# A nanobody against the Aeromonas lipoprotein YfhG

Target, YfhG: MLCTSLLLGGCSLLGGVNTEPTPAMLAARQSDSLQALLLRMQYGNWLLGSRPQQRDQERQRLRGQSDLDNRLNLAMVNSHPDEPVARRKAALDTIEDLLPEASLDEQAYLRSWLSLSHAQLEASPATAEVRRLQARIRDLEAKIAKLTVIDDQINQRSQSGPSQPGT

Starting nanobody: QVQLVESGGGLVQPGGSLRLSCAASGFTLDRYIMTWVRQAPGKGPEWIATILFGDSKKYADSTKGRFTISRDNAKNTLYLQMTSLKPEDTALYYCARAILLSSDLLLLLYRGPGTQVTVSS

Here is the predicted structure of the unmutated complex.
């Protein structure tokens, strides 16, 4: 049963014993830009769910590598929101420097990564303030709800006090 | 040139174990999503297991708990450790370099010729 994972990739698989590549498989092989984009997106998705030990292991694997893909991978790892601020800032600068070397499709994804990462980095002190304000809002909402109950009790007593059913 | 070559198949009794290997050349295996697929005669391909970035692993329900995917980056080799084998596991097993198009969809760009696993008493 293939209910949890449906293999629609590689039409040689969909056709069973067919060994001829499909137009989609040939197009994917010929589109380095599309392959780079899909791998970059999948890397980013893994990275966002990664634990610190996994990022340390990835940094070690990437150590000393000089090709574009590995330099982008390392910079993305170092830009993760749980990384130290100085590391994140340097990593974002590195991604911006490398951006023109990436394929056009990959650049679109990396610009989104940069935009989100800069917003998160710049919001770090403001995030604490937002949390304080949200906590204050919840507290005020709780106080308003308590006052609404008291006000209902006052109105109910003044409008329905002696005539209210004794249930 | 991208090349994948599987080995380690053979005849095994029910309940037995095998370890399949997939030697990769022409690319660095740990930079890509790698997967195992099997195909029994007269049947469509069946996804078995995928290894993703950071050694993250996913398994088909039919083999979960019995099969383990792994890789050795120093040897540029992918493995499938199979245990508690059943006659239903009889198939041609092959590895592939893939792209994940969605949570449930793999595109297999390169694959090997496969290795036969036969589970029979």

The site was largely helical. In the starting design, binder Phe53 in CDR2 lay against target Gln42, Tyr43 and Trp46, while binder Tyr32 and Ile99 covered target Gln35, Leu38 and Leu39. CDR1 formed salt bridges with target Arg61, Asp67 and Asp69, and CDR3 reached target Arg29 and Leu7.

All structures and binding outcomes here were predicted by computer, and none was measured in an experiment. Each trial made several replacements in the running best, initially the starting nanobody, so their individual effects could only be inferred.

## The binder loops around target Gln42

Trial 1 was p.Ile33Trp/p.Ile99Leu. Binder Ile33 in CDR1 had grazed target Gln42, and Ile99 in CDR3 had rested against target Gln35 and Leu38. From what the model said, the pair likely diminished binding. The variant could not be placed reliably, so its contacts were unknown, but a bulky indole at position 33 may have crowded the helix.

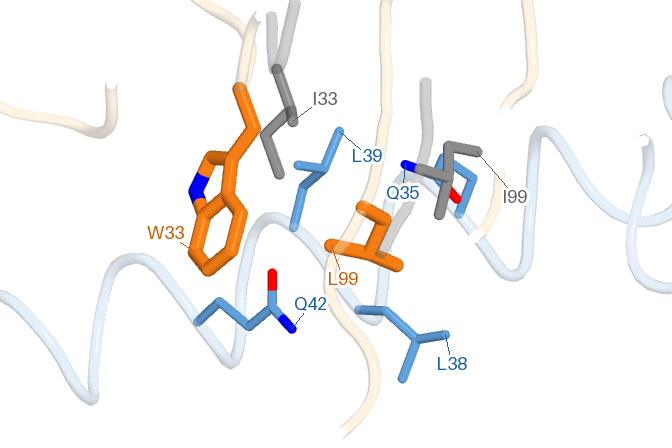
The p.Ile33Trp/p.Ile99Leu replacements, with old side chains in gray, new ones in orange, and target Gln35, Leu38, Leu39 and Gln42 in blue. Dashes in these pictures mark polar contacts in a single prediction; the discussion ignores those that don't recur across predictions.

Trial 2 was p.Arg31Leu/p.Leu100Lys/p.Leu109Tyr. In CDR1, binder Arg31 had formed salt bridges with target Asp67 and Asp69. In CDR3, Leu100 and Leu109 had made backbone hydrogen bonds to target Gln42 and Arg29, respectively, and Leu109 also lay against target Gln35. The replacements left the nanobody a weaker predicted binder. No dependable structure emerged. Losing the charge pairing, or bringing a lysine into a partly buried position, could have been costly.

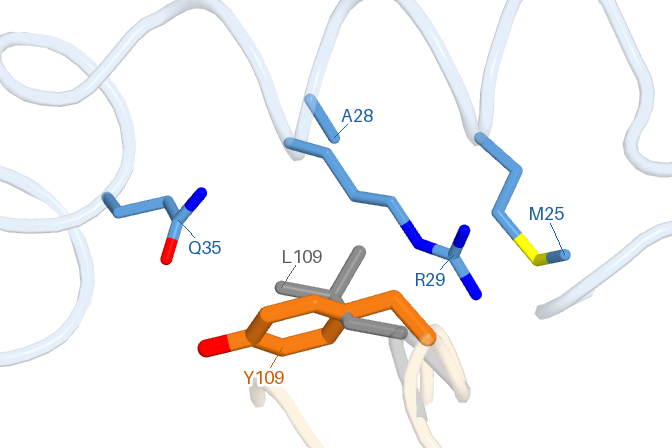
The p.Leu109Tyr replacement, overlaid on the earlier pose with target Met25, Ala28, Arg29 and Gln35.

Trial 3 was p.Ile33Thr/p.Phe53Leu. Binder Ile33 had lightly touched target Gln42, while Phe53 had nestled among target Gln42, Tyr43 and Trp46, with a backbone hydrogen bond to the last. The effect was to lower predicted affinity. The binding geometry was uncertain, but both side chains shrank, and leucine lacks the flat ring that probably suited this aromatic patch.

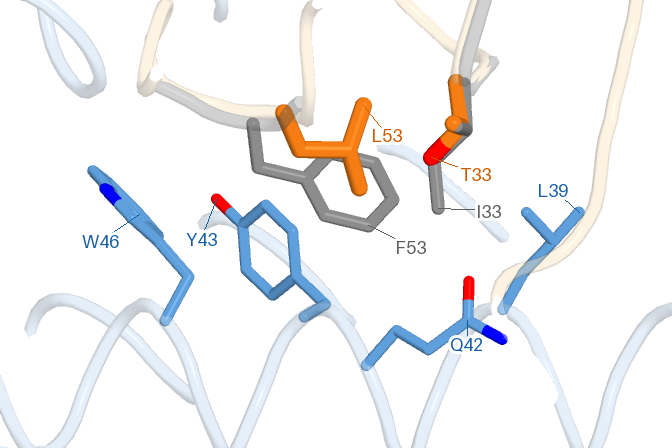
The p.Ile33Thr/p.Phe53Leu replacements, overlaid on the earlier pose with target Leu39, Gln42, Tyr43 and Trp46.

## CDR3, target Arg29 and the target's N-terminal segment

Trial 4 was p.Asp104Tyr/p.Leu106Phe/p.Tyr110Arg, all in CDR3. Binder Asp104 had brushed target Leu6 and Leu7, Leu106 had leaned on target Leu7, and Tyr110 had lain against target Arg29. According to the model, the set likely diminished binding. No trustworthy contacts could be read. Aromatic rings pair well with arginine, whereas the new arginine might have been repelled by target Arg29.

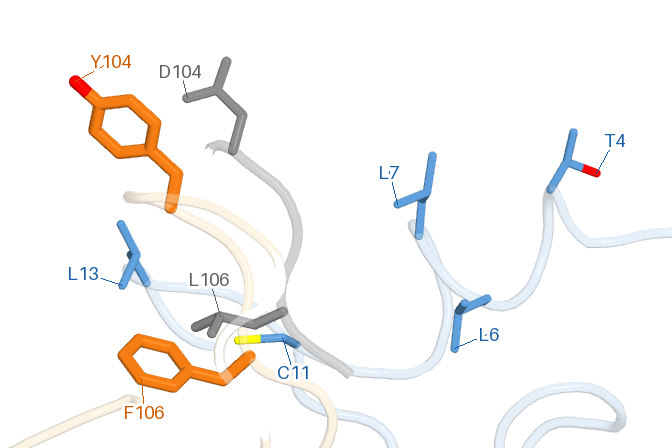
The p.Asp104Tyr/p.Leu106Phe replacements with target Thr4, Leu6, Leu7, Cys11 and Leu13.

Trial 5 was p.Ile99Thr/p.Tyr110Leu. Binder Ile99 had covered target Gln35 and Leu38, and Tyr110 had met target Arg29. This pair left a binder expected to be weaker. Its position on the target was unresolved. Threonine offers less nonpolar surface than isoleucine, which may have mattered beside target Leu38, although the lost ring at binder position 110 was also a candidate.

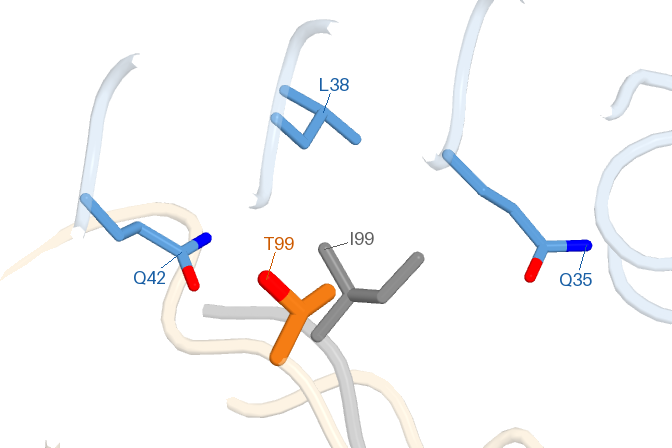
The p.Ile99Thr replacement, superimposed on the earlier pose with target Gln35, Leu38 and Gln42.

## Target Trp46 and the neighboring charged residues

Trial 6 was p.Arg31Tyr/p.Gly54Leu/p.Asp104Leu. Binder Arg31 had paired with target Asp67 and Asp69. Gly54 in CDR2 had skimmed target Trp46 and Gln54, as binder Asp104 had target Leu6 and Leu7. Together, the replacements lowered computed affinity. The model settled on no clear arrangement. Tyrosine could not preserve the salt bridges, and leucine may not have fitted where glycine had been.

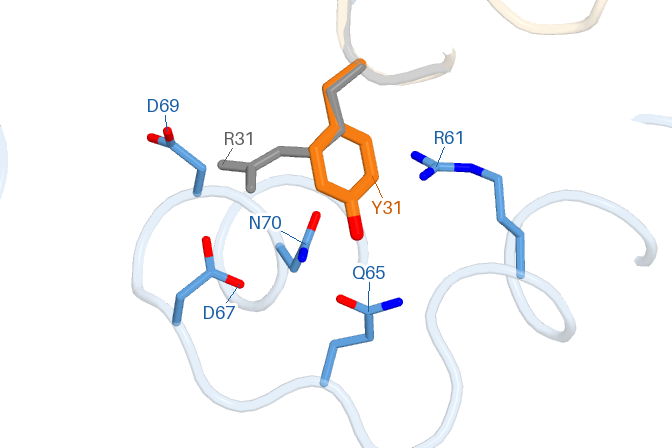
The p.Arg31Tyr replacement, superimposed on the earlier pose with target Arg61, Asp67, Asp69 and Asn70.

Trial 7 was p.Gly54Met/p.Asp104Ser. Both binder residues had made only marginal contact, Gly54 with target Trp46 and Gln54, and Asp104 with target Leu6 and Leu7. The model indicated that binding likely diminished, and it gave no reliable complex. Lightly contacting residues can still matter: glycine permits close approach and unusual backbone angles, and aspartate can stabilize a loop.

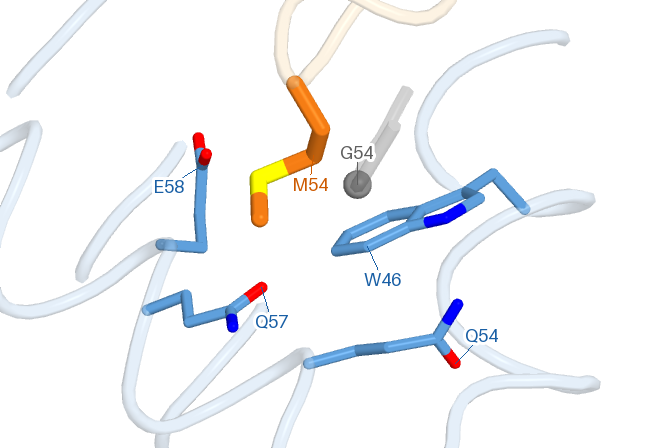
The p.Gly54Met replacement with target Trp46, Gln54, Gln57 and Glu58.

Trial 8 was p.Arg31Gln/p.Phe53Trp. Binder Arg31 had bridged to target Asp67 and Asp69, and Phe53 had sat against target Gln42, Tyr43 and Trp46. The pair left the nanobody a far stronger predicted binder, and this variant became the running best.

The pose shifted. Binder Trp53 kept the phenylalanine's contacts, including the backbone hydrogen bond to target Trp46, and also reached target Leu39 and Glu58. Binder Gln31 only grazed target Leu39, Arg61, Asp67 and Asn70. The larger ring plausibly filled the site well enough to outweigh the lost salt bridges, though neither replacement was tested alone.

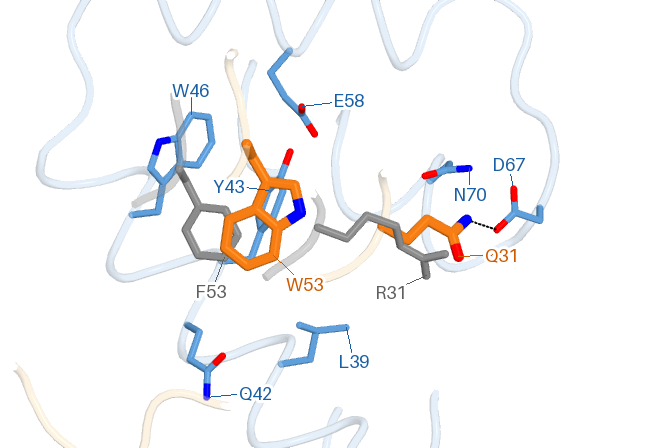
The p.Arg31Gln/p.Phe53Trp replacements with target Leu39, Gln42, Tyr43, Trp46, Glu58, Asp67 and Asn70.

## The edges of the interface

Trial 9 was p.Ile33Gln/p.Asp104Tyr/p.Tyr110Thr. In the new running best, binder Ile33 had pressed against target Gln42, Asp104 had shared a hydrogen bond between backbones with target Leu8, and Tyr110 had rested on target Met1. The effect of this set was lower modelled affinity.

The nanobody adopted a different pose, with Gln33 making a backbone hydrogen bond to target Gln42. Binder Tyr104 merely brushed target Ala24, Met25 and Leu26, and Thr110 just reached target Leu39. The new bond apparently did not compensate for the lost packing and N-terminal contacts.

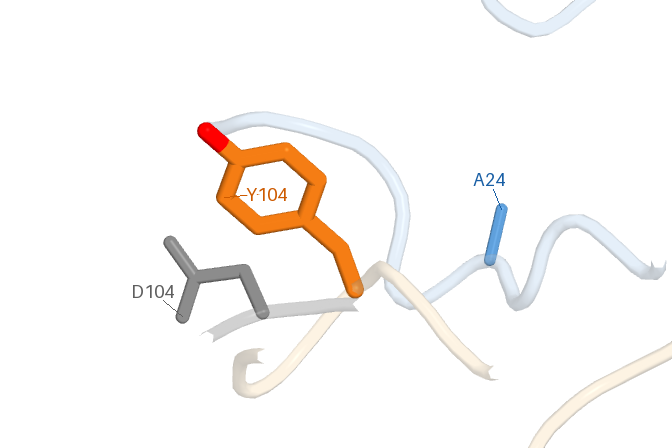
The p.Asp104Tyr replacement with target Ala24, the old binder overlaid on the new pose.

Trial 10 was p.Gly54Phe/p.Leu108Ile/p.Tyr110Phe. Binder Gly54 had skimmed target Trp46, Gln54, Gln57 and Glu58. Leu108 in CDR3 had lain against target Thr4 and Leu6, its backbone hydrogen-bonded to that of Thr4, and binder Tyr110 had met target Met1. From what the model said, binding likely diminished greatly. No credible placement was found. The CDR3 replacements were conservative, making a phenyl ring in glycine's small space the likeliest cause.

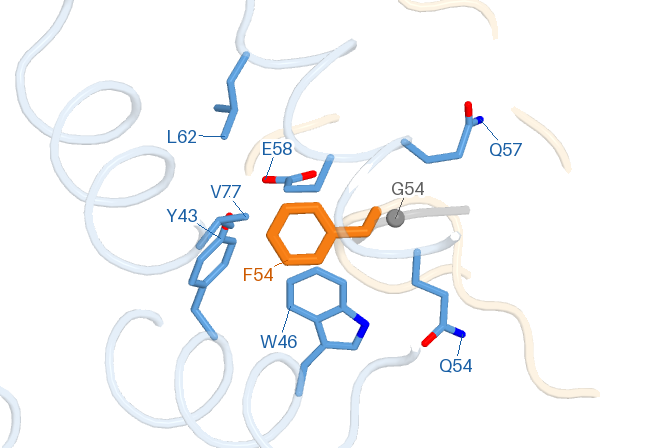
The p.Gly54Phe replacement, overlaid on the earlier pose with target Tyr43, Trp46, Gln54, Gln57 and Glu58.

## The target's helical face from Gln35 to Trp46

Trial 11 was p.Gln31Arg/p.Ile99Leu/p.Leu100Ile. Binder Gln31 had lightly touched target Leu39, Arg61, Asp67 and Asn70. Binder Ile99 had covered target Gln35, Leu38 and Gln42, and Leu100 had met that same Gln42 through packing and a backbone hydrogen bond. The replacements left a binder predicted to be stronger, which became the running best.

In a shifted pose, the restored Arg31 formed a salt bridge with target Asp67. Binder Leu99 added target Leu39 to the existing contacts, Ile100 kept both interactions with target Gln42, and the unchanged Ile33 gained packing against target Leu39. Charge pairing and a closer nonpolar fit may both have helped. Since Leu99 had also appeared in trial 1, that earlier loss probably reflected Trp33 or the different background.

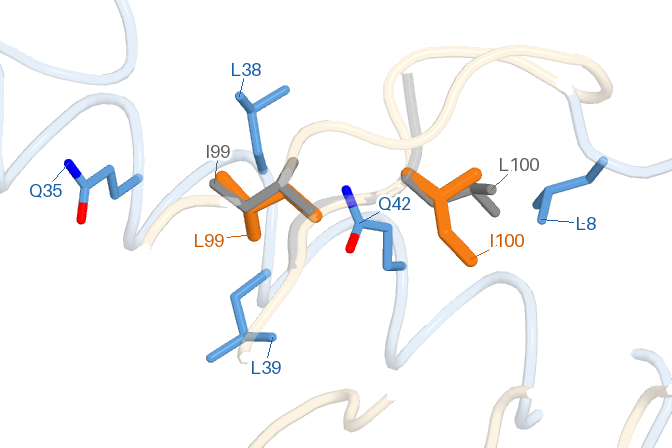
The p.Ile99Leu/p.Leu100Ile replacements with target Leu8, Gln35, Leu38, Leu39 and Gln42.

Trial 12 was p.Trp53Leu/p.Leu106Phe. Binder Trp53 had contacted target Leu39, Gln42, Tyr43, Trp46 and Glu58, whereas Leu106 had no consistent partner. This pair sharply lowered predicted affinity. The complex could not be modelled with confidence. As in trial 3, leucine at position 53 probably failed to cover the surface that an aromatic ring had occupied.

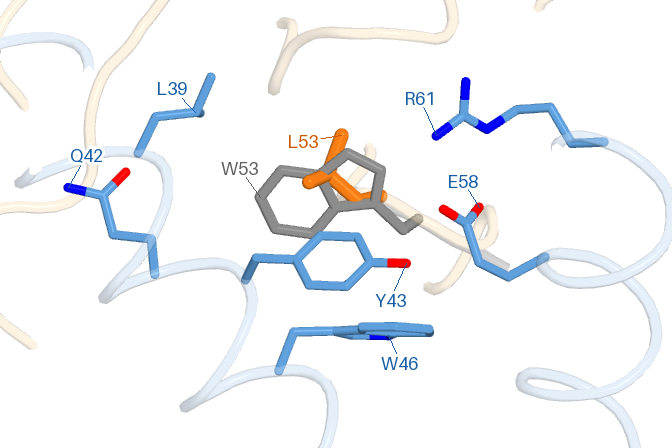
The p.Trp53Leu replacement, superimposed on the earlier pose with target Leu39, Gln42, Tyr43, Trp46 and Glu58.

Trial 13 was p.Trp53Leu/p.Gly54Arg/p.Leu99Thr. Binder Trp53 had filled the patch around target Tyr43 and Trp46, with Gly54 at its rim, and Leu99 had spanned target Gln35, Leu38, Leu39 and Gln42. By the model's account, binding likely fell a long way. New contacts could not be assigned, but the set removed nonpolar surface at both ends of the helical face and put a long side chain in a probably tight spot.

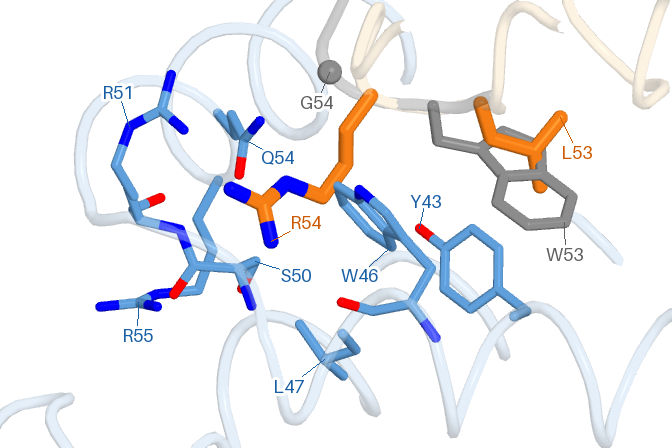
The p.Trp53Leu/p.Gly54Arg replacements, overlaid on the earlier pose with target Tyr43, Trp46, Arg51, Gln54 and Arg55.

## Target Arg61 and the flanking loops

Trial 14 was p.Asp30Gly/p.Leu108Val. Binder Asp30 in CDR1 had lain against target Arg61 and formed a salt bridge with it, while Leu108 by then lacked a stable target contact. The pair left the nanobody a stronger binder in the prediction and was carried into the running best.

The pose shifted again. Binder Gly30 and Val108 made backbone hydrogen bonds to target Arg61 and Arg29, respectively, and framework Asn73 settled against target Arg61. Exposed salt bridges often contribute little because water competes for the charges, and the smaller residues may have let the backbone approach more closely.

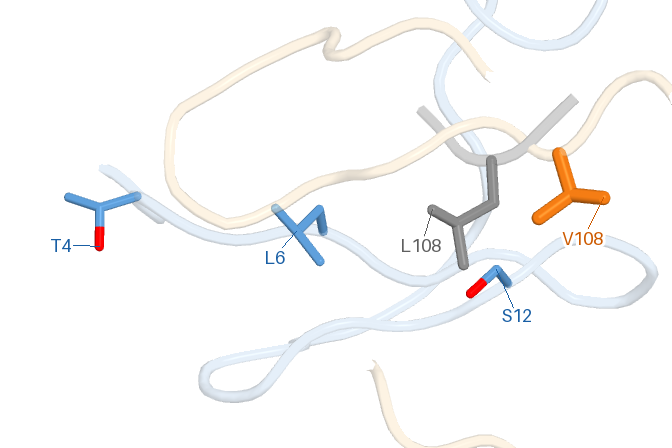
The p.Leu108Val replacement with target Thr4, Leu6 and Ser12.

Trial 15 was p.Gly54Leu/p.Asp104Met. Binder Gly54 had made glancing contact with target Trp46, Gln54, Gln57 and Glu58, and Asp104 with target Leu14 and Gly15. The effect was a large drop in computed affinity, with no well-defined complex. Such light contacts did not explain the loss, although crowding or backbone strain at binder position 54 would fit every replacement tried there.

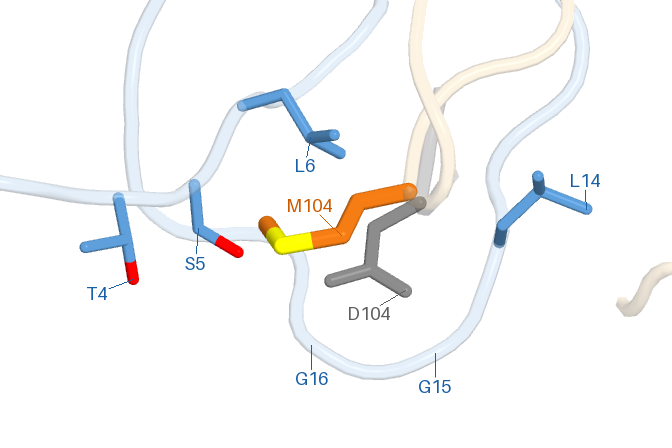
The p.Asp104Met replacement, superimposed on the earlier pose with target Leu6, Leu14, Gly15 and Gly16.

## The whole interface

The overall best came from trial 14 and was predicted to bind far more strongly than the start. It carried p.Asp30Gly/p.Phe53Trp/p.Ile99Leu/p.Leu100Ile/p.Leu108Val, with Arg31 replaced and then restored.

Final nanobody: QVQLVESGGGLVQPGGSLRLSCAASGFTLGRYIMTWVRQAPGKGPEWIATILWGDSKKYADSTKGRFTISRDNAKNTLYLQMTSLKPEDTALYYCARALILSSDLLLVLYRGPGTQVTVSS

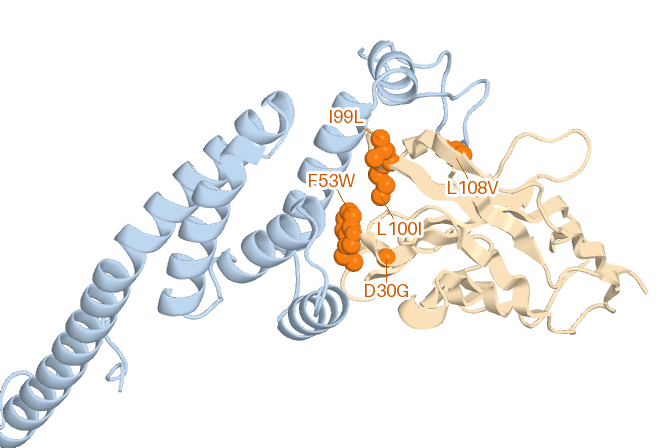
The final complex, with the target in pale blue, the binder in pale orange, and side chains that differ from the start as orange spheres.

The predictions favored a large aromatic residue at binder position 53, with tryptophan spanning target Leu39, Gln42, Tyr43, Trp46 and Glu58. Beside it they favored hydrophobic side chains: binder Tyr32, Ile33 and Leu99 converged on target Leu39, while Ile100 made a backbone hydrogen bond to target Gln42.

Around that core, they favored a positive charge at binder position 31, finally paired with target Asp69, and the smaller Gly30 and Val108, with backbone hydrogen bonds to target arginines. Binder Leu101 and Leu105 covered target Met25, binder Leu109 met target Gln35, and framework Trp47 met target Leu14.

The clearest things to avoid were leucine at binder position 53 and bulky side chains in place of Gly54. Threonine at 99, phenylalanine at 106, and every replacement tried for Ile33, Asp104 or Tyr110 also accompanied weaker predicted binding, though always alongside other changes.